Mutations in a nanobody designed against Lentilactobacillus acylphosphatase

The target is acylphosphatase from Lentilactobacillus.

Target sequence: MTLKTISINVTGIVQGVGFRYYTIKAARKLDLTGWVKNLPDGSVQIMATGPAEQLDQFSAVVKKSPAPAGKVTNFTINYLPYHTFDDFNVKY

Starting nanobody, numbered sequentially rather than by an antibody scheme: QVQLQESGGGLVQAGGSLRLSCAASGSISSSSVMGWYRQAPGKQREFVAISFGGETDYAGSVKGRFTISRDNAKNTVYLQMNSLEPEDTAVYYCNVFQNLENYWGQGTQVTVSA

Here is the predicted structure of the unmutated complex.
């Protein structure tokens, strides 16, 4: 099992709709570690570490917005050097 | 499977209060996301309030007037609605997110008359 680290940035209706909390729940269900953060430009940034299969499933969930009132209009993903995190939380 | 049942809707005059309840059945994690949404006629469903792990958040239009609370022992989420306005008239839906899925109740009608 190979662990990878990704960075995701999403834009759209992604702040003020609970998006970060739905994202945390999805990540924890998939046993991922990392964080989710609202950025000042209205976007959301996510860091996640875990197995590639779980990261792929997580990315698909995020791209379609796990939050019912959310809407992702732009989605970008970058693979990063491996990094460990203790949990999956909101980062401020 | 999760099944949700809302209750507590009804007709109320502007300035009044209502308390909605949503009972969840089935296997619910205490760490699930639970929330309230609403849909007025001819409009899209909109976010009202969310409860997750002791955290709460609200749509700007209801802050200060609505309060979400959660009883994990009863698998129940509440929405206390104060200072109701006609613009709050909608069908209110309970939501639970767990296992990568959103579950919805059938909704309860709230009607606020002038």

All structures and binding outcomes described here are computed, and none is an experimental measurement.

The first step is N99D, in the binder's CDR3. If this mutation is made, the binder is predicted to bind the target better. Asn99 lies against Lys29, on a target helix, and hydrogen bonds to it. Asp99 keeps the packing and forms a salt bridge with the same lysine. The two side chains are nearly the same size, so the gain probably comes from placing a negative charge beside a positive one. N99D is carried forward in the running best.

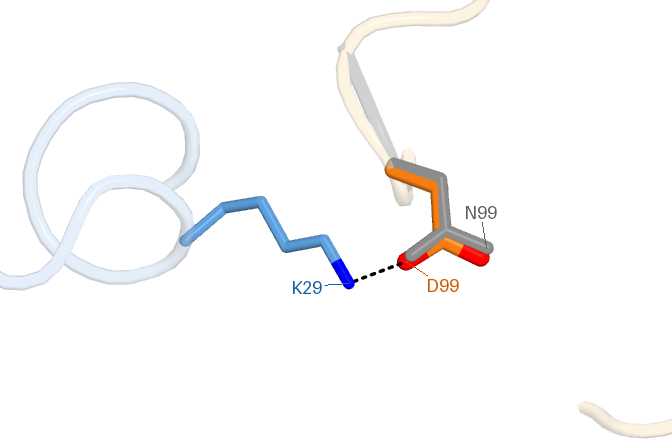
N99D beside target Lys29, with the old side chain in gray, the new one in orange and target residues in blue. Each close-up shows one of several predicted models, with close polar atoms joined by dashes; a bond that most other predictions lack is treated as absent in the text.

The next step combines F97Y and N102Y in CDR3. In the prediction, this variant seems to bind about as strongly as the running best. Tyr97 rests on target Tyr22, Lys25 and Ala26, just as Phe97 does. Tyr102 retains the hydrogen bond that Asn102 makes to the backbone of target Pro66 and its contact with Pro68, while adding packing against Tyr22 and Pro66. The extra contact brings no net benefit, although opposing effects of the two mutations cannot be excluded. Neither is kept.

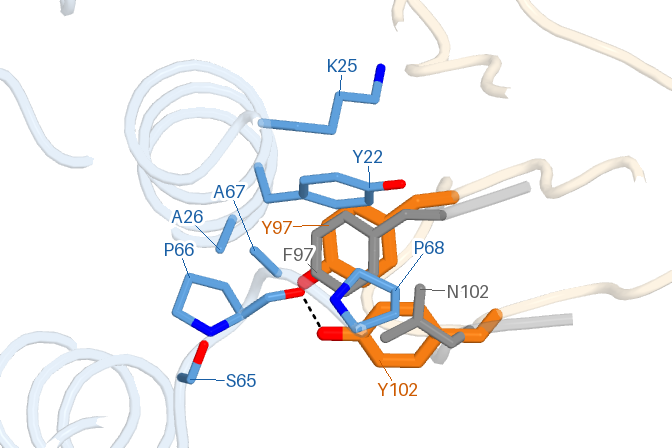
F97Y and N102Y with target Tyr22, Lys25, Ala26 and the stretch from Ser65 to Pro68.

Predicted affinity following S32R, in CDR1, turns out much lower. Ser32 only grazes target Lys25, and the same is true of Arg32. Elsewhere, binder Leu100 gains contact with target Val61. These contacts do not explain the loss, though a long, positively charged side chain may be unwelcome near a lysine. Ser32 stays.

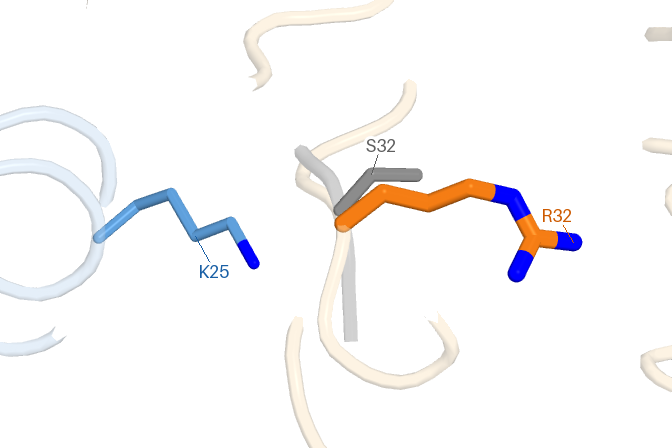
S32R near target Lys25.

Paired with L100G in CDR3, the S31D substitution in CDR1 sharply reduces computed affinity for the target. In the running best, Ser31 hydrogen bonds to target Lys25, and Leu100 sits against Ala26, Lys29 and Leu30. The variant cannot be placed reliably on the target, so its contacts are unknown. Glycine removes a hydrophobic side chain and makes the loop more flexible, which is a plausible cause, but Asp31 may also contribute. Both mutations are dropped.

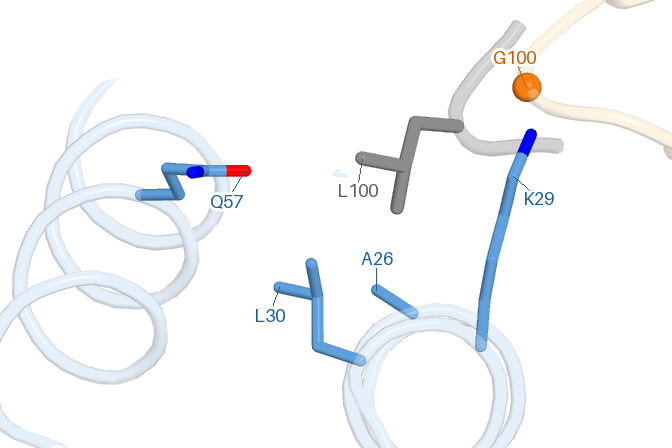
L100G with target Ala26, Lys29, Leu30 and Gln57.

The model says that V33I, in CDR1, weakens the interface with the target. Val33 packs against target Tyr22 and Lys25. Ile33 keeps these partners and also reaches Tyr21, as does binder Asp57, but binder Asn102 loses its packing on target Pro68. One reading is that the larger beta-branched side chain shifts the binder slightly, giving up contact in one place to gain it in another. The running best is unchanged.

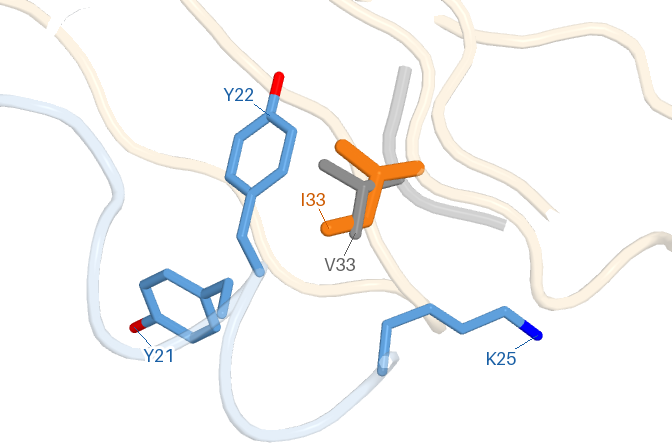
V33I with target Tyr21, Tyr22 and Lys25.

If S31T is made, the binder is expected to bind the target about equally well. Thr31 preserves the hydrogen bond from Ser31 to target Lys25 and also engages that lysine through the binder's backbone. Both side chains are small and carry a hydroxyl group, which may be why they are interchangeable here. The mutation is not adopted.

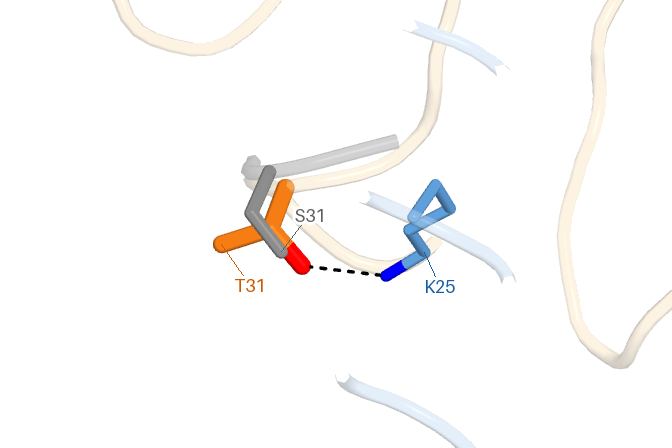
S31T beside target Lys25.

The variant carrying Q98Y and L100F in CDR3 seems, as modelled, to bind far less strongly than the running best. Gln98 brushes target Lys25, whereas Tyr98 has no consistent contact with the target. Phe100 covers Ala26, Lys29 and Leu30, as Leu100 does, and extends to Val61. However, binder Phe97 loses its packing on target Ala26, and binder Asp99 its packing on target Lys29. The added aromatic bulk may displace these neighbours in the loop, though the effect cannot be assigned to either mutation alone. Neither is retained.

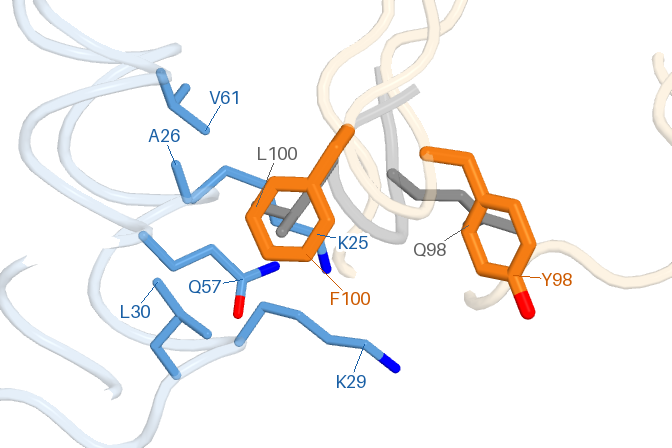
Q98Y and L100F with target Lys25, Ala26, Lys29, Leu30, Gln57 and Val61.

Computed affinity following S31N and V33L together, both in CDR1, turns out higher. Asn31 hydrogen bonds to target Lys25 through its backbone, in place of the bond made by Ser31. Leu33 lies against Tyr21 and Tyr22, where Val33 lay against Tyr22 and Lys25, and binder Asp57 also comes to rest on Tyr21. Since V33I produces similar new contacts with Tyr21 yet fares worse, reaching that ring is not sufficient. Leucine branches farther from the backbone and may fit the tyrosines more comfortably, but its contribution is not separated from that of Asn31. Both mutations join N99D in the running best.

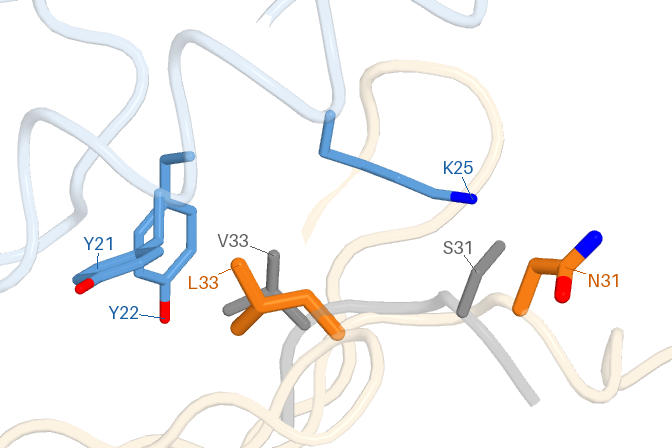
S31N and V33L with target Tyr21, Tyr22 and Lys25.

The D99Y substitution greatly reduces predicted affinity for the target. Asp99 both packs against target Lys29 and forms a salt bridge with it, while Tyr99 makes only glancing contact. Together with the earlier gain from N99D, this suggests that the position favors a short side chain that can pair with the lysine, preferably an acidic one. Asp99 is retained.

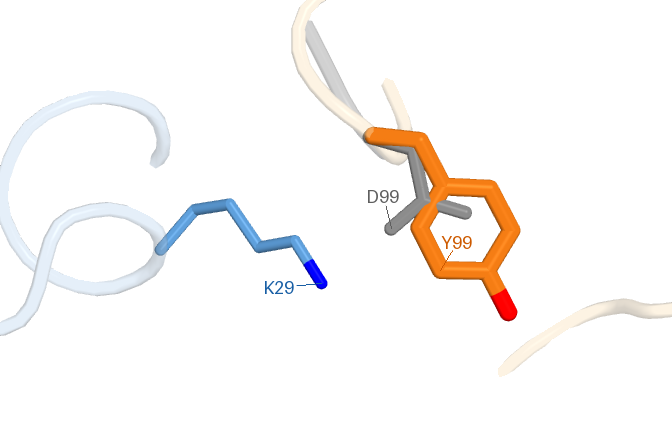
D99Y beside target Lys29.

According to the model, E55I in CDR2 leaves the interface with the target about as strong as before. Glu55 and Ile55 both lean on target Tyr21. The contact probably needs only some aliphatic surface, which either side chain can supply, and the charge appears to matter little. The running best keeps Glu55.

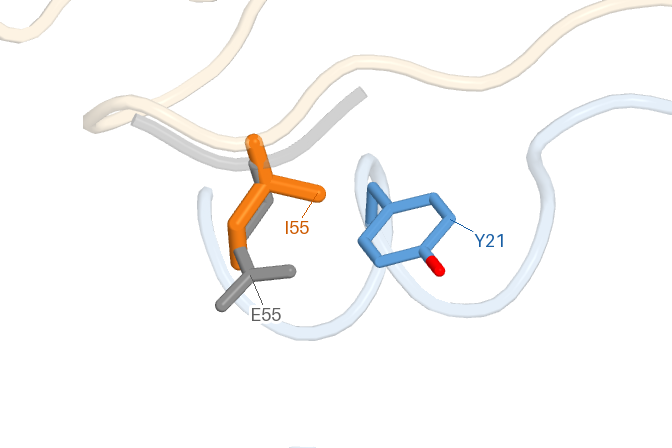
E55I beside target Tyr21.

If N102G is made, the binder is predicted to bind the target much worse. In the current running best, Asn102 has only marginal contact with target Tyr22, Pro66 and Pro68, and no longer shows its earlier hydrogen bond. Even so, the glycine variant has no dependable binding pose. Such light contacts hardly account for the loss, and the side chain may also help to hold CDR3 in shape. The mutation is discarded.

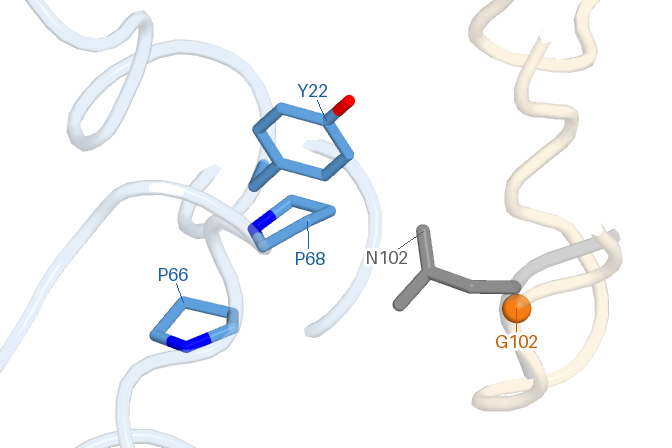
N102G with target Tyr22, Pro66 and Pro68.

The F97L variant seems, by computation, to bind far less strongly than the running best. Phe97 in CDR3 spans Tyr22, Lys25 and Ala26 on the target helix, and with leucine the model finds no convincing arrangement of the complex. Hydrophobicity alone is apparently not enough, and the flat ring may be needed to cover this surface. Phe97 remains.

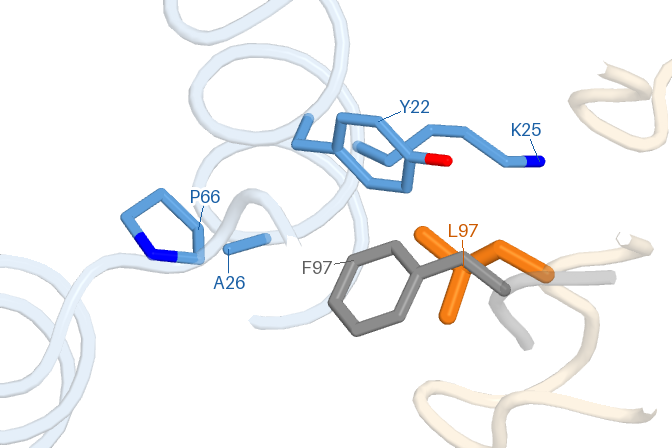
F97L with target Tyr22, Lys25, Ala26 and Pro66.

Predicted affinity following N102H turns out higher. Where Asn102 only skims the target, His102 packs against Tyr22 and Pro68 and restores the hydrogen bond to the backbone of Pro66. The imidazole probably suits this site because it offers both a flat face for packing and a polar edge for hydrogen bonding. Tyr102 makes similar contacts without a gain, but in an earlier design and alongside F97Y, so the comparison is indirect. N102H becomes part of the running best.

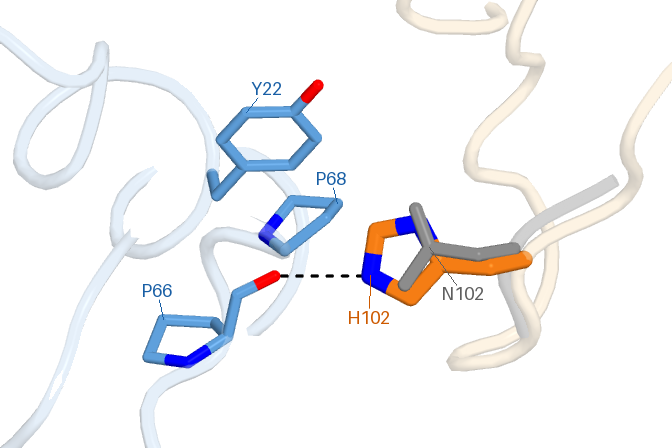
N102H with target Tyr22, Pro66 and Pro68.

Introduced together, the L33W and L100I substitutions greatly reduce modelled affinity for the target. Leu33 in CDR1 rests on target Tyr21 and Tyr22, and Leu100 in CDR3 on Ala26, Lys29 and Leu30. No trustworthy pose emerges for the variant. Tryptophan may be too large for the space beside the tyrosines, and isoleucine may fit the other patch poorly, but the two effects cannot be told apart. Both leucines are kept.

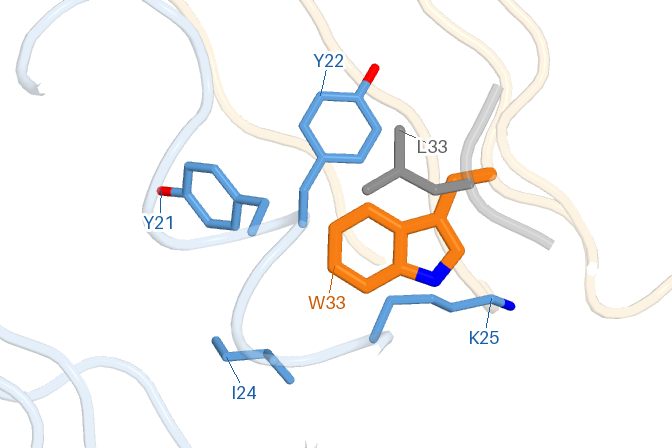
L33W with target Tyr21, Tyr22, Ile24 and Lys25.

The model says that H102F severely weakens the interface with the target. His102 combines packing on target Tyr22 and Pro68 with a hydrogen bond to the Pro66 backbone, whereas the phenylalanine variant cannot be positioned with confidence. Phenylalanine supplies a ring but no polar group. Asparagine, tyrosine and histidine can all donate a hydrogen bond and all appear in designs that hold their pose, so that ability probably matters here. His102 stays.

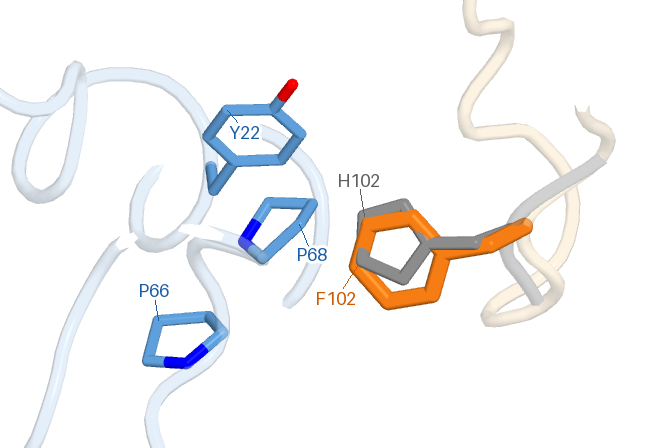
H102F with target Tyr22, Pro66 and Pro68.

If S32G is made, the binder is expected to bind about as well as the running best. Gly32, like Ser32, sits at the fringe of target Lys25. The serine hydroxyl therefore seems dispensable, and the contrast with arginine suggests that this position does best when small and uncharged. The mutation is not carried forward.

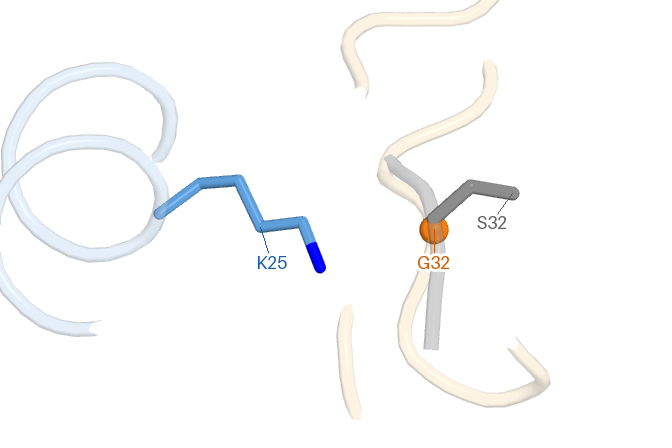
S32G near target Lys25.

In the prediction, the L33Q variant seems to bind much less strongly than the running best. Gln33 still touches target Tyr22 but loses the packing that Leu33 has on Tyr21, and binder Leu100 loses its contact with target Leu30. A polar amide is probably a poor replacement for leucine against the two aromatic rings, and the change in CDR3 suggests that the disturbance spreads across the interface. Leu33 is retained.

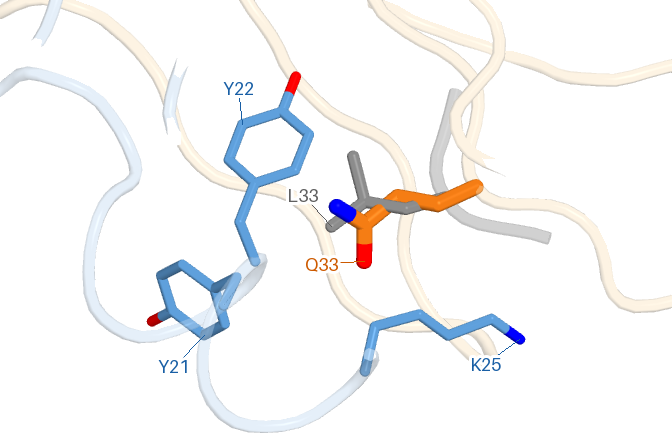
L33Q with target Tyr21, Tyr22 and Lys25.

Computed affinity following L33K turns out far lower. The packing of Leu33 on target Tyr21 and Tyr22 gives way to a complex whose geometry is uncertain. Lysine would put a charge into a largely nonpolar contact, close to the like charge of target Lys25, and either feature could be costly. The running best is again unchanged.

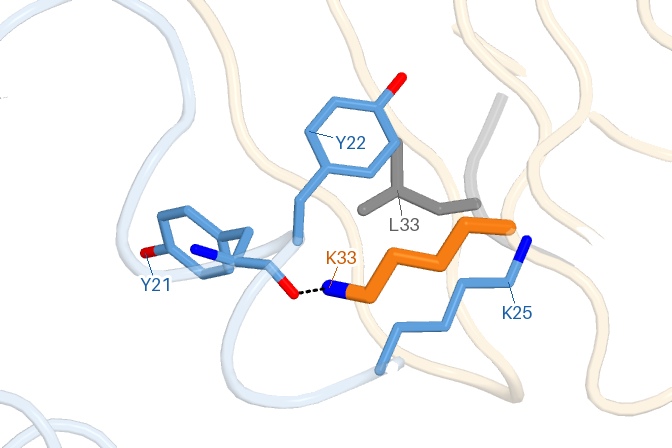
L33K with target Tyr21, Tyr22 and Lys25.

The F97W substitution markedly reduces predicted affinity for the target, by a large margin. Trp97 keeps the contacts of Phe97 with target Tyr22 and Lys25, adds a hydrogen bond to the Tyr22 backbone and reaches Val61. However, it no longer packs on Ala26, and binder Glu55 loses contact with target Tyr21. The larger ring system may alter how the binder sits, at a cost that the new contacts do not repay. Phe97 is kept.

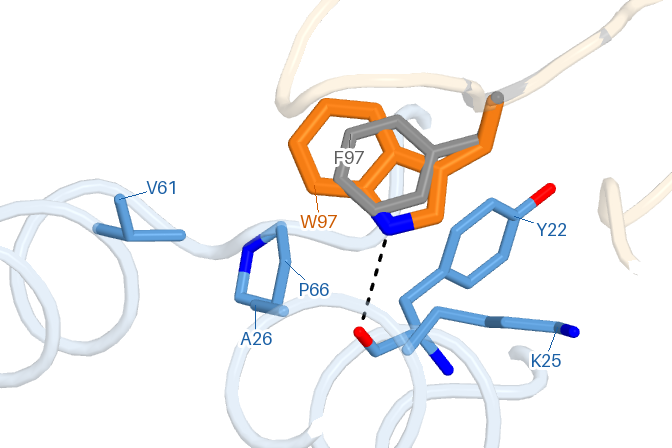
F97W with target Tyr22, Lys25, Ala26, Val61 and Pro66.

The best design overall carries S31N, V33L, N99D and N102H. It is predicted to bind far better than the starting nanobody, and its interface is modelled with confidence.

Final sequence: QVQLQESGGGLVQAGGSLRLSCAASGSISSNSLMGWYRQAPGKQREFVAISFGGETDYAGSVKGRFTISRDNAKNTVYLQMNSLEPEDTAVYYCNVFQDLEHYWGQGTQVTVSA

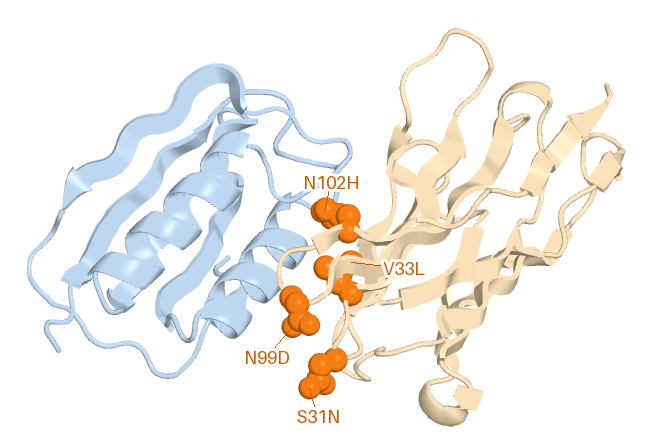
The whole final complex, with the target in pale blue, the binder in pale orange and side chains that differ from the start as orange spheres.

The predictions favor a binder that covers the target helix from Tyr21 to Leu30 and reaches the loop at Pro66 and Pro68. In CDR3, they favor a single aromatic ring at position 97, an acidic side chain at 99 to pair with target Lys29, and histidine at 102 to combine packing with a hydrogen bond. Leucine is the preferred residue at 100, although its replacements appear only in paired mutations. In CDR1, they favor Leu33 against target Tyr21 and Tyr22, accompanied by Asn31 at Lys25, and a small residue at 32. Position 55 accepts either glutamate or isoleucine.

The remaining contacts come from binder residues that are never varied. Ile50, Phe52 and Asp57 pack on target Tyr21, Tyr37 and Asn95 hydrogen bond to Tyr22, Phe47 covers Gly16 and Val17, and Tyr37 and Trp104 lie against Pro68.

The predictions disfavor arginine at binder position 32, isoleucine or a polar or charged side chain at 33, leucine or tryptophan at 97, tyrosine at 99, and glycine or phenylalanine at 102. They also argue against adding bulk simply to reach more of the target, since variants that gain new contacts while losing established ones often fare worse.